# Mutating a nanobody against a Methanococcoides DUF1801 protein

The target is a DUF1801 domain-containing protein from Methanococcoides.

Target sequence: MEDEKQNIFNGLRFILSSYVPPLSVKIDESRRYDIYGTKPVQIGRTKKKDMFFAFIIIQKYHVGFYFSPIYTHKDRFDDATEELLHLLKGKSCFHIKRFNAAVFEDIRQLMDKGIKIYEEEGWV

Starting nanobody, numbered sequentially along the chain: EVQLVESGGGLVQAGGSLRLFCAASGFTVKDYDLAWLRQAPGKRREWVALILSNDLTAYADSVKDRFTISRDNAKNTVSLQMNSLKPEDTAIYFCARPGVSENTLWGQGTQVTVSS

Computed backbone of the complex, before any changes:
Amino acid sequence: MEDEKQNIFNGLRFILSSYVPPLSVKIDESRRYDIYGTKPVQIGRTKKKDMFFAFIIIQKYHVGFYFSPIYTHKDRFDDATEELLHLLKGKSCFHIKRFNAAVFEDIRQLMDKGIKIYEEEGWV
Amino acid sequence: EVQLVESGGGLVQAGGSLRLFCAASGFTVKDYDLAWLRQAPGKRREWVALILSNDLTAYADSVKDRFTISRDNAKNTVSLQMNSLKPEDTAIYFCARPGVSENTLWGQGTQVTVSS
Repeated sequence: MEDEKQNIFNGLRFILSSYVPPLSVKIDESRRYDIYGTKPVQIGRTKKKDMFFAFIIIQKYHVGFYFSPIYTHKDRFDDATEELLHLLKGKSCFHIKRFNAAVFEDIRQLMDKGIKIYEEEGWV
Repeated sequence: EVQLVESGGGLVQAGGSLRLFCAASGFTVKDYDLAWLRQAPGKRREWVALILSNDLTAYADSVKDRFTISRDNAKNTVSLQMNSLKPEDTAIYFCARPGVSENTLWGQGTQVTVSS
């Protein structure tokens, strides 16, 4: 339902916004919210002005939560619960279909670990 | 001018209760998503409770079943009822309204101290 997706998005957006600062907002729209690190990075031969951290987007059947740290530092997330991993589709996108406090708390914990990783790398 | 002002903090014994209030001015709480967050010394702010404009609520697992967020549209306030308080609930508590374009609106915070 579109109303439930909007509720999911609004809850996630609030959670993500609590990490600004040290993250910075690149896109802030009614159906999409993107946050990035703030410092230059080099990955192999590629230089970037800033490092993508996460975004949320309302999609046809779910809200997508794209979360870079689980892709860039996969080994740091070996302790993820089976319930959280069930939501993970592909390398870095979680498909969230229900407004659910437990899922929101799981995402907050991902955000805490992700921000620590980015601090250790000097990407924020 | 838009503003959030928290009140109701104080010192309370473990197991006790406290009710926090957040008064909004310059906007109508009915029309916005609002939340309570908290920050313990040396820690990042953490999410505590969320109430959406349609009154749907969500809570962090650490406070679920002990804390209740509610909205009073007539008084233009949001409140947080905190029961069964623990020493680890000690923090500065902030009322917040998420920003649509740039910045989350924050109150100044109210201190809650739970002694064992």

All structures and changes in binding described here come from computation, not measurement.

## L50T and Y59L

In the starting design, our first template, CDR2 Leu50 rests against target Gly11 and Phe14, while nanobody Tyr59 grazes target Ala101. The pair probably impairs binding severely. The candidate cannot be placed reliably on the target. A smaller, polar threonine may cover that helical surface poorly, but either mutation could be responsible.

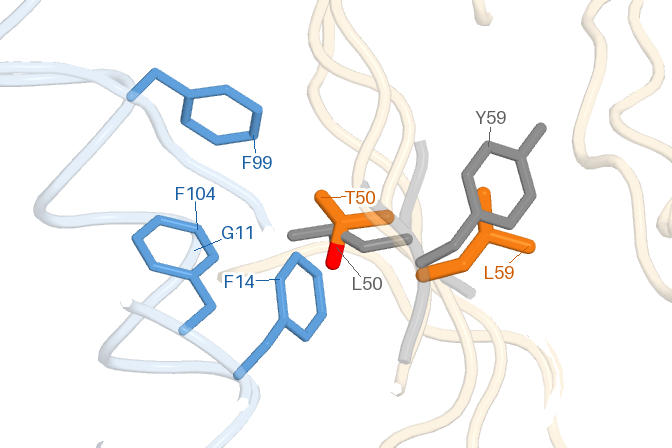
L50T and Y59L near target Gly11, Phe14, Phe99 and Phe104, with old side chains gray, new ones orange and target residues blue. In every panel, a dashed line is a polar contact in that particular model; only those that persist from model to model count as bonds in the text.

## G99A and S101G

In CDR3, Gly99 makes a backbone hydrogen bond to target Arg13, and Ser101 brushes target Arg13 and Asp28. With these mutations, predicted binding improves, and the candidate becomes the template.

Nanobody Ala99 keeps the bond, and Gly101 adds a backbone bond to target Asp28. Between them, Val100 now lies against target Glu29 and Ser30, although nanobody Asp33 loosens from target Asn10. Glycine may let the loop turn toward the target's strand, but the mutations share the credit.

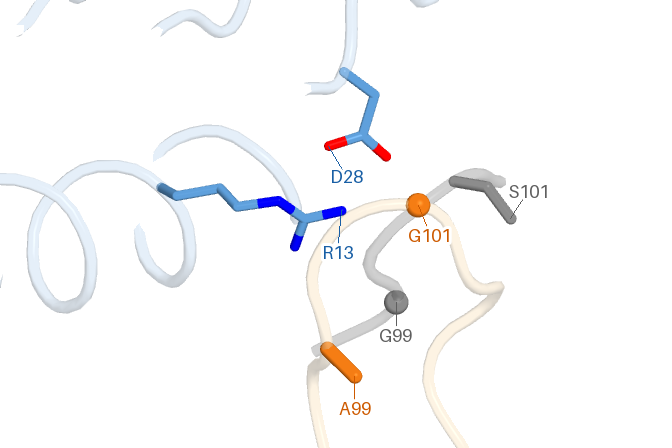
G99A and S101G with target Arg13 and Asp28.

## L50S and V100E

Nanobody Leu50 touches target Phe14, and Val100 touches target Glu29 and Ser30. The predicted effect on binding, judged against the template, is a large reduction. No trustworthy complex emerges. Serine gives up a hydrophobic contact and glutamate brings negative charge toward an acidic strand, so both are suspects.

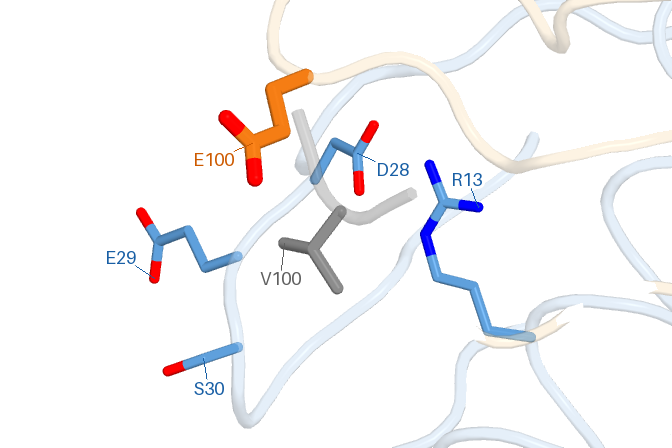
V100E laid onto the template's pose, with target Arg13, Asp28, Glu29 and Ser30.

## E102D

CDR3 Glu102 sits at the fringe of target Arg13 and Asp28. The way I read the prediction, E102D is a loss for binding. The aspartate finds no stable partner, and nanobody Trp47, Ala58 and Val100 lose target Phe14, Phe104 and Glu29, respectively. The charge is unchanged, so I suspect the shorter side chain alters how the loop sits.

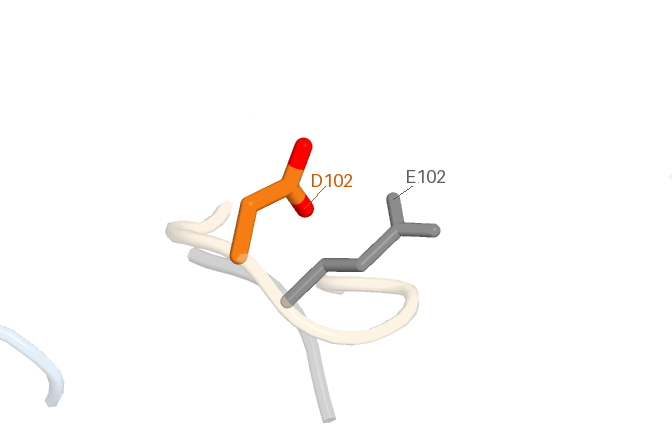
E102D with the template laid onto the new pose and no target residue close enough to draw.

## Y59I and V100A

Nanobody Tyr59 skims target Ala101, while Val100 leans on target Glu29 and Ser30. Versus the template, this candidate is predicted to bind worse. Ile59 has no consistent contact, and Ala100 only grazes target Arg13 and Asp28. Alanine may be too small to replace valine, though Y59I could also contribute.

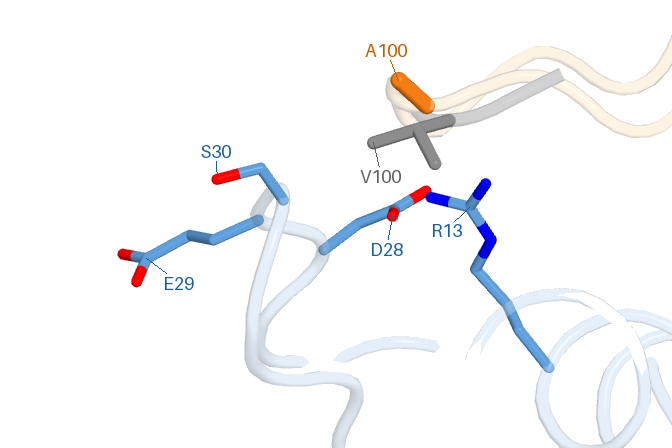
V100A with target Arg13, Asp28, Glu29 and Ser30.

## Y59A and G101Y

Nanobody Tyr59 is marginal to target Ala101, and nanobody Gly101 bonds through its backbone to target Asp28. Bottom line on the pair: much poorer predicted binding. Ala59 stays marginal, while Tyr101 keeps the bond and adds contacts with Asp28. Nanobody Trp47 trades target Phe14 for Phe104. These contacts do not explain so large a drop.

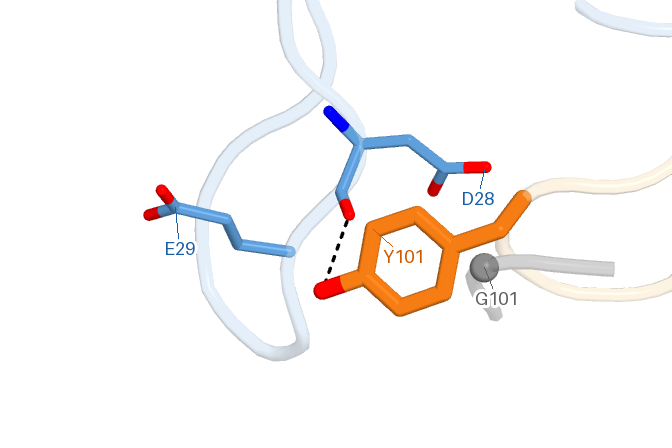
G101Y with target Asp28 and Glu29.

## A35Y and L52F

CDR1 Ala35 sits against target Phe14, and CDR2 Leu52 against target Asn7 and Phe99. Together the mutations probably impair binding greatly. The model settles on no convincing arrangement. Two new aromatic rings may be more than this close-fitting surface can accommodate.

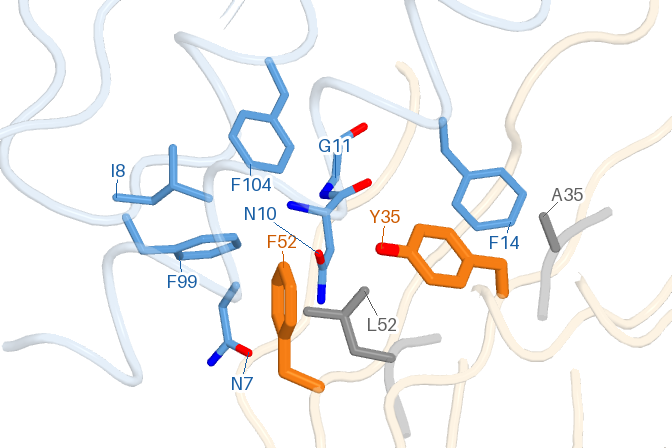
A35Y and L52F near target Asn7, Gly11, Phe14 and Phe99.

## A58R and Y59L

Nanobody Ala58 nestles among target Phe99, Ala101 and Phe104, with Tyr59 just reaching that same alanine. Here predicted binding suffers badly, and the binding mode is uncertain. A long, charged arginine seems ill suited to a snug hydrophobic site, but Y59L also appeared in an earlier large loss.

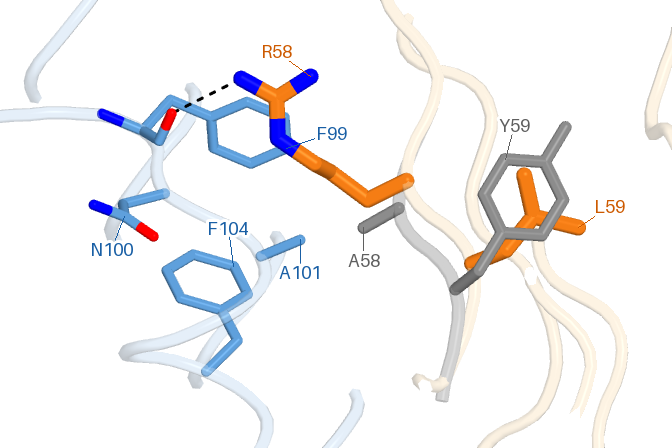
A58R and Y59L with target Phe99, Asn100, Ala101 and Phe104.

## L56Y and G101N

CDR2 Leu56 spans target Asn7 and Phe99, and CDR3 Gly101 holds target Asp28 by a backbone bond. The computed effect on binding is a large reduction. Tyr56 retains only Phe99, and nanobody Ala58 loses target Phe104. Asn101 keeps the bond and touches target Glu29. The tyrosine may displace CDR2, or the CDR3 turn may need its glycine.

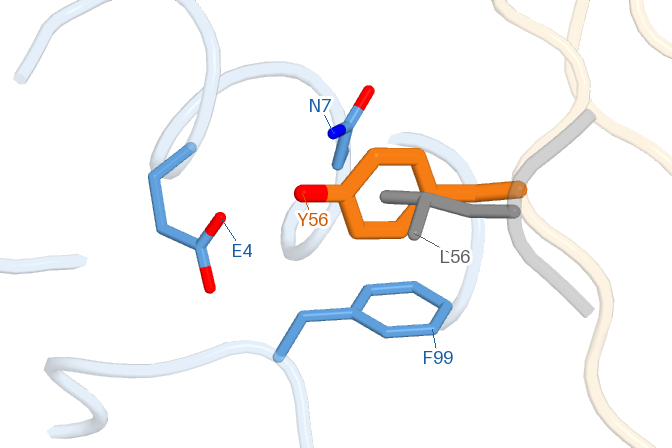
L56Y with target Glu4, Asn7 and Phe99.

## L56I and P98L

Nanobody Leu56 contacts target Asn7 and Phe99, and CDR3 Pro98 lies on target Phe14. As I see it, this is a predicted loss for binding. Leu98 still meets Phe14 without gaining a partner, while Ile56 lets go of Asn7, as tyrosine did. Leucine's shape may be what bridges both target residues, though neither mutation is tested alone.

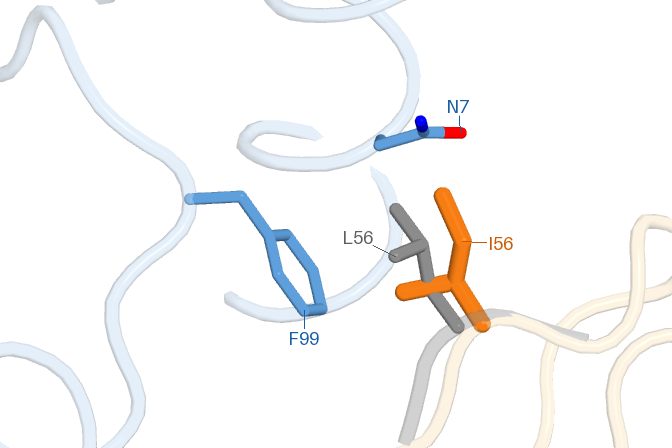
L56I with target Asn7 and Phe99.

## D33E

CDR1 Asp33 only just reaches target Asn10. Against the template, D33E is expected to bind worse. The longer glutamate contacts Asn10 and hydrogen-bonds to it, but nanobody Asn54 and Leu56 lose target Asn7, and Ala58 loses target Phe104. The new bond seems to come at the price of shifting CDR2.

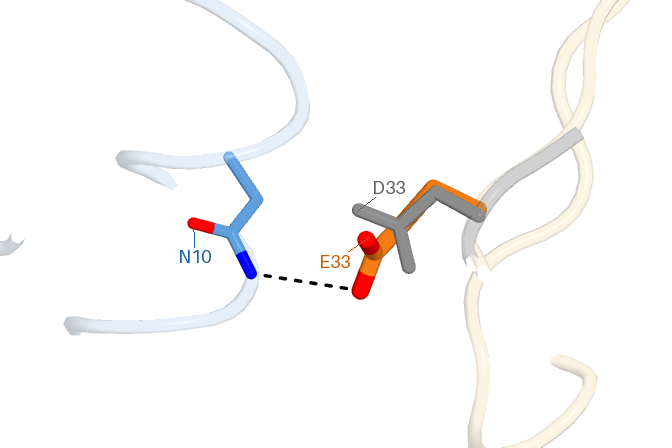
D33E with target Asn10.

## P98Q

Nanobody Pro98 touches only target Phe14. The bottom line on P98Q is greatly improved predicted binding, and this becomes the template.

Gln98 hydrogen-bonds to target Arg13 and to the backbone of Asn10 and Phe14, while lying against Arg13 and Phe14. Nearby, nanobody Asp33 gains target Phe14, Leu52 gains target Asn10 and Trp47 gains target Phe104, although Leu37 and Trp47 leave Phe14. Glutamine's amide can both donate and accept hydrogen bonds, which probably lets it anchor CDR3 to this helix as proline cannot.

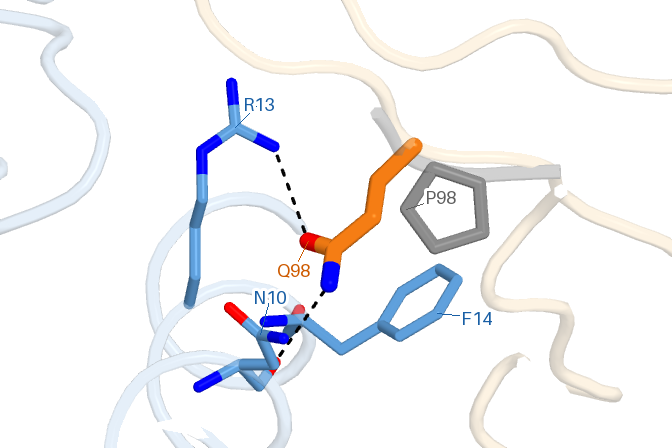
P98Q with target Asn10, Arg13 and Phe14.

## N54S and Q98F

CDR2 Asn54 hydrogen-bonds to target Asn7, and Gln98 ties CDR3 to target Asn10, Arg13 and Phe14. This pair probably impairs binding a great deal. Ser54 preserves its bond, but Phe98 keeps only the Phe14 contact. Nanobody Glu102 and Thr104 also lose their bonds to target Arg13 and Ser17. Removing the amide is the likelier cause.

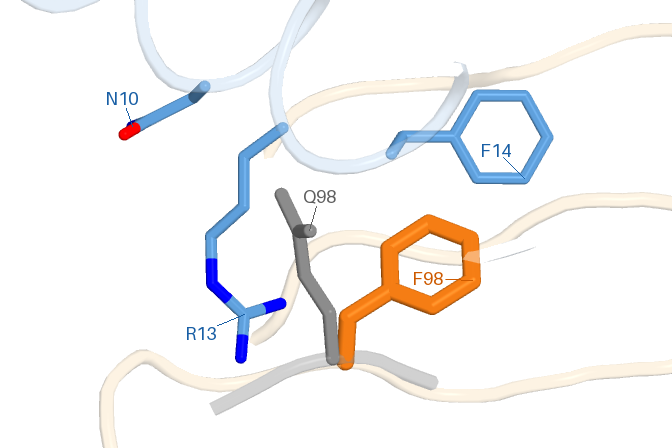
Q98F with target Asn10, Arg13 and Phe14.

## L52F and G101H

Nanobody Leu52 touches target Asn7, Asn10 and Phe99, and Gly101 makes its backbone bond to target Asp28. For this combination, modelled binding suffers heavily. Phe52 adds target Gly11 and His101 bonds to the backbone of Asp28, so the contacts offer little explanation. Both an aromatic at nanobody 52 and a larger residue at 101 have accompanied large losses before, always with a second mutation.

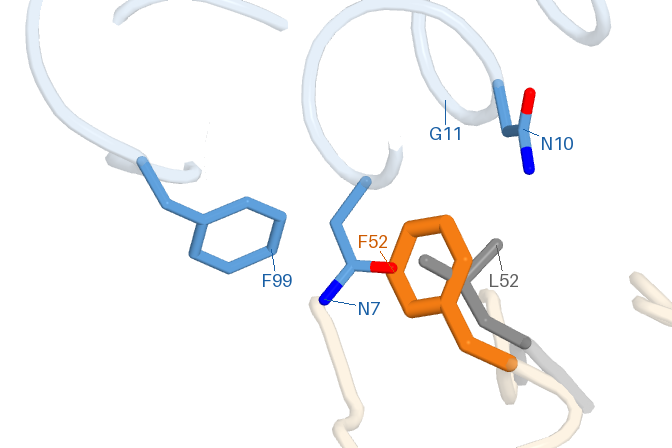
L52F with target Asn7, Asn10, Gly11 and Phe99.

## L52I and E102D

Nanobody Leu52 lies against target Asn7, Asn10 and Phe99, while Glu102 now makes a backbone bond to target Arg13. Judged against the template, the predicted effect is a reduction in binding. Asp102 keeps that bond, but Ile52 loses Asn10. Nanobody Asp33 gains a bond to target Asn10 as Asn54 loses its bond to target Asn7. Its earlier result makes E102D the stronger suspect.

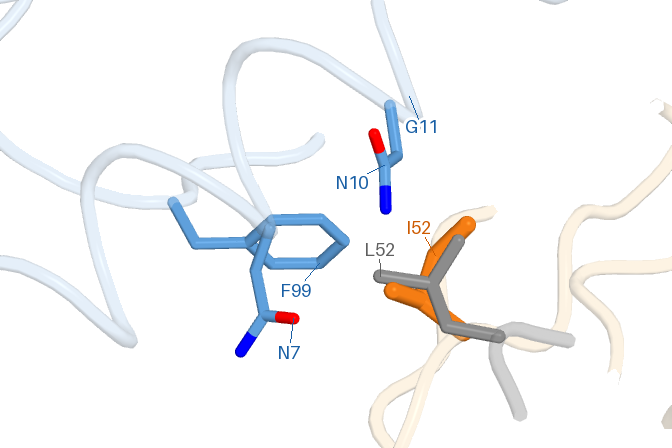
L52I, in the double mutant, with target Asn7, Asn10, Gly11 and Phe99.

## L52I

Now nanobody Leu52 changes alone, from the same contacts with target Asn7, Asn10 and Phe99. To my eye, the prediction makes L52I essentially a non-event for binding, and the template stays. Isoleucine keeps all three partners. The Asn54 bond to target Asn7 goes, perhaps offset by new bonds from nanobody Asp33 to target Asn10 and from Trp47 to target Glu105. This points to E102D as the previous candidate's main liability.

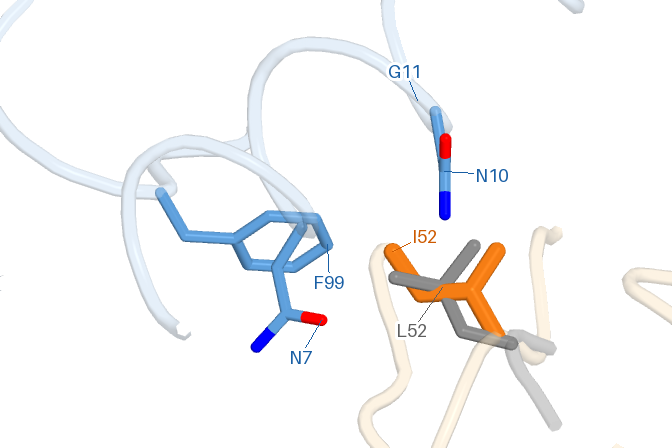
L52I alone, with target Asn7, Asn10, Gly11 and Phe99.

## N54S and T104L

Nanobody Asn54 hydrogen-bonds to target Asn7, and CDR3 Thr104 to target Ser17. Versus the template, the candidate is predicted to bind better, and both mutations carry forward.

Ser54 keeps its bond. Leu104 exchanges a hydrogen bond for packing across target Phe14, Ser17 and Ser18, and nanobody Glu102 adds a backbone bond to target Asp28. Broader coverage of the helix plausibly explains the gain, although T104L is not isolated.

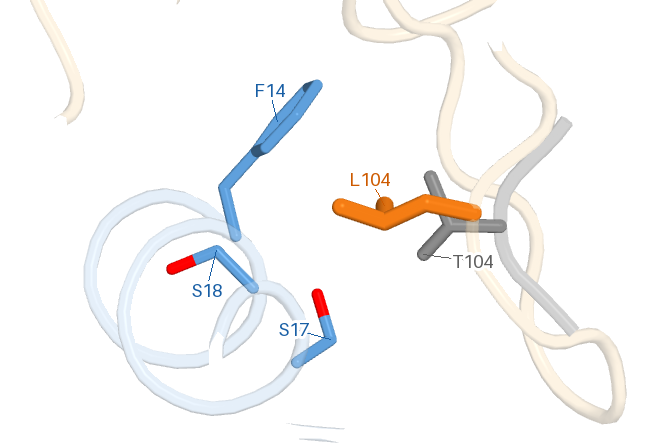
T104L with target Phe14, Ser17 and Ser18.

## A35N and L52P

Nanobody Ala35 abuts target Phe14, and Leu52 covers target Asn7, Asn10 and Phe99. The bottom line is far poorer predicted binding. The complex has no dependable geometry. Asparagine crowds a polar group against an aromatic ring and proline may distort CDR2, so either could account for it.

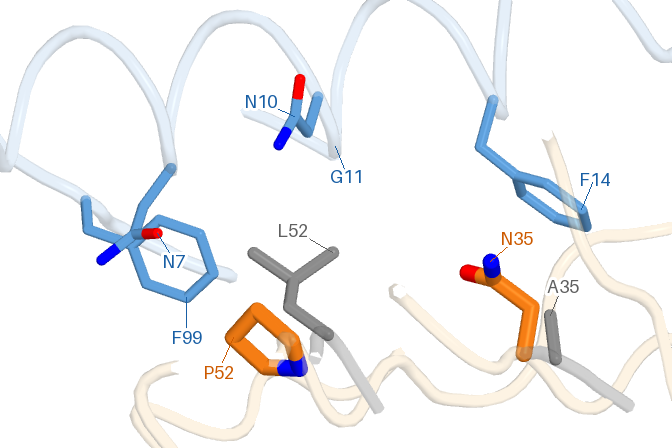
A35N and L52P near target Asn7, Asn10, Gly11, Phe14 and Phe99.

## T57I

CDR2 Thr57 makes glancing contact with target Phe99. T57I probably makes little or no difference to binding, and the template stays. Isoleucine is equally peripheral, so its extra hydrophobic surface apparently goes unused.

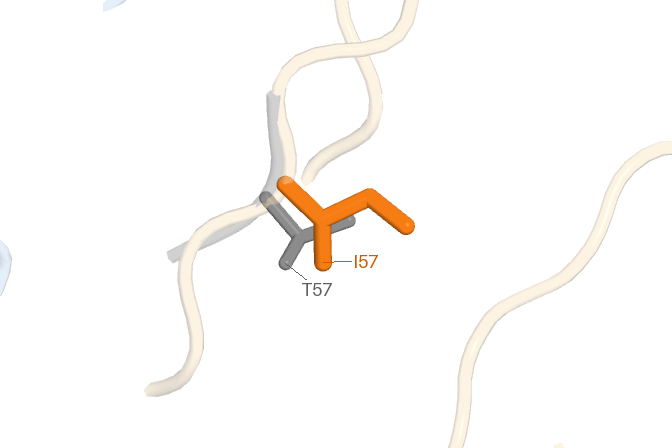
T57I, with no target residue close enough to draw.

## What the target wants

The best design carries N54S, P98Q, G99A, S101G and T104L. Its interface is modelled with confidence, and it is predicted to bind far better than the start.

Final sequence: EVQLVESGGGLVQAGGSLRLFCAASGFTVKDYDLAWLRQAPGKRREWVALILSSDLTAYADSVKDRFTISRDNAKNTVSLQMNSLKPEDTAIYFCARQAVGENLLWGQGTQVTVSS

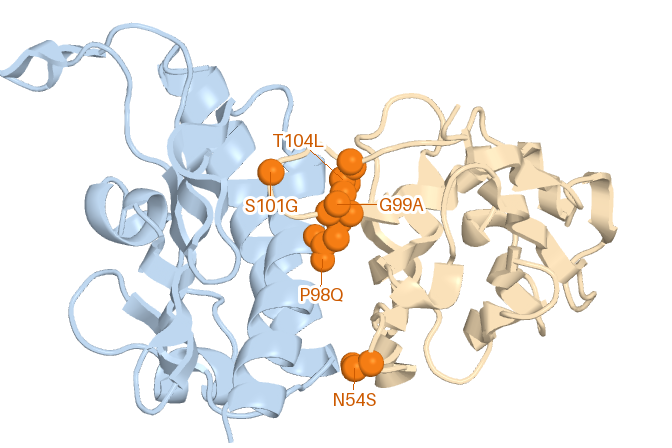
The final complex, with the target pale blue, the nanobody pale orange and side chains that differ from the start as orange spheres.

The predictions favor a binder built around target Phe14, surrounded by nanobody Asp33, Ala35, Ala96, Gln98 and Leu104. Glutamine at 98 has the clearest support, combining packing with hydrogen bonds to the target helix. The rest of CDR3 does best with Ala99, Val100, Gly101 and Glu102, laying its backbone along target Arg13 and Asp28.

Around target Asn7, Phe99 and Phe104, the models favor aliphatic nanobody residues: leucine or isoleucine at 52, leucine at 56 and a small alanine at 58, with a small polar residue at 54 bonding to Asn7. Framework Trp47 covers target Ile15, Phe104 and Arg108, and Arg44 forms a salt bridge with target Glu119, though neither was mutated.

The predictions argue against lengthening nanobody Asp33 or shortening Glu102. With less certainty, because the mutations came in pairs, they disfavor polar residues at 50, larger ones at 35, 58 and 101, aromatics at 52 and 56, proline at 52, purely hydrophobic residues at 98, and replacing Tyr59 or Val100. An added contact seems to help only when the rest of the interface can stay well seated.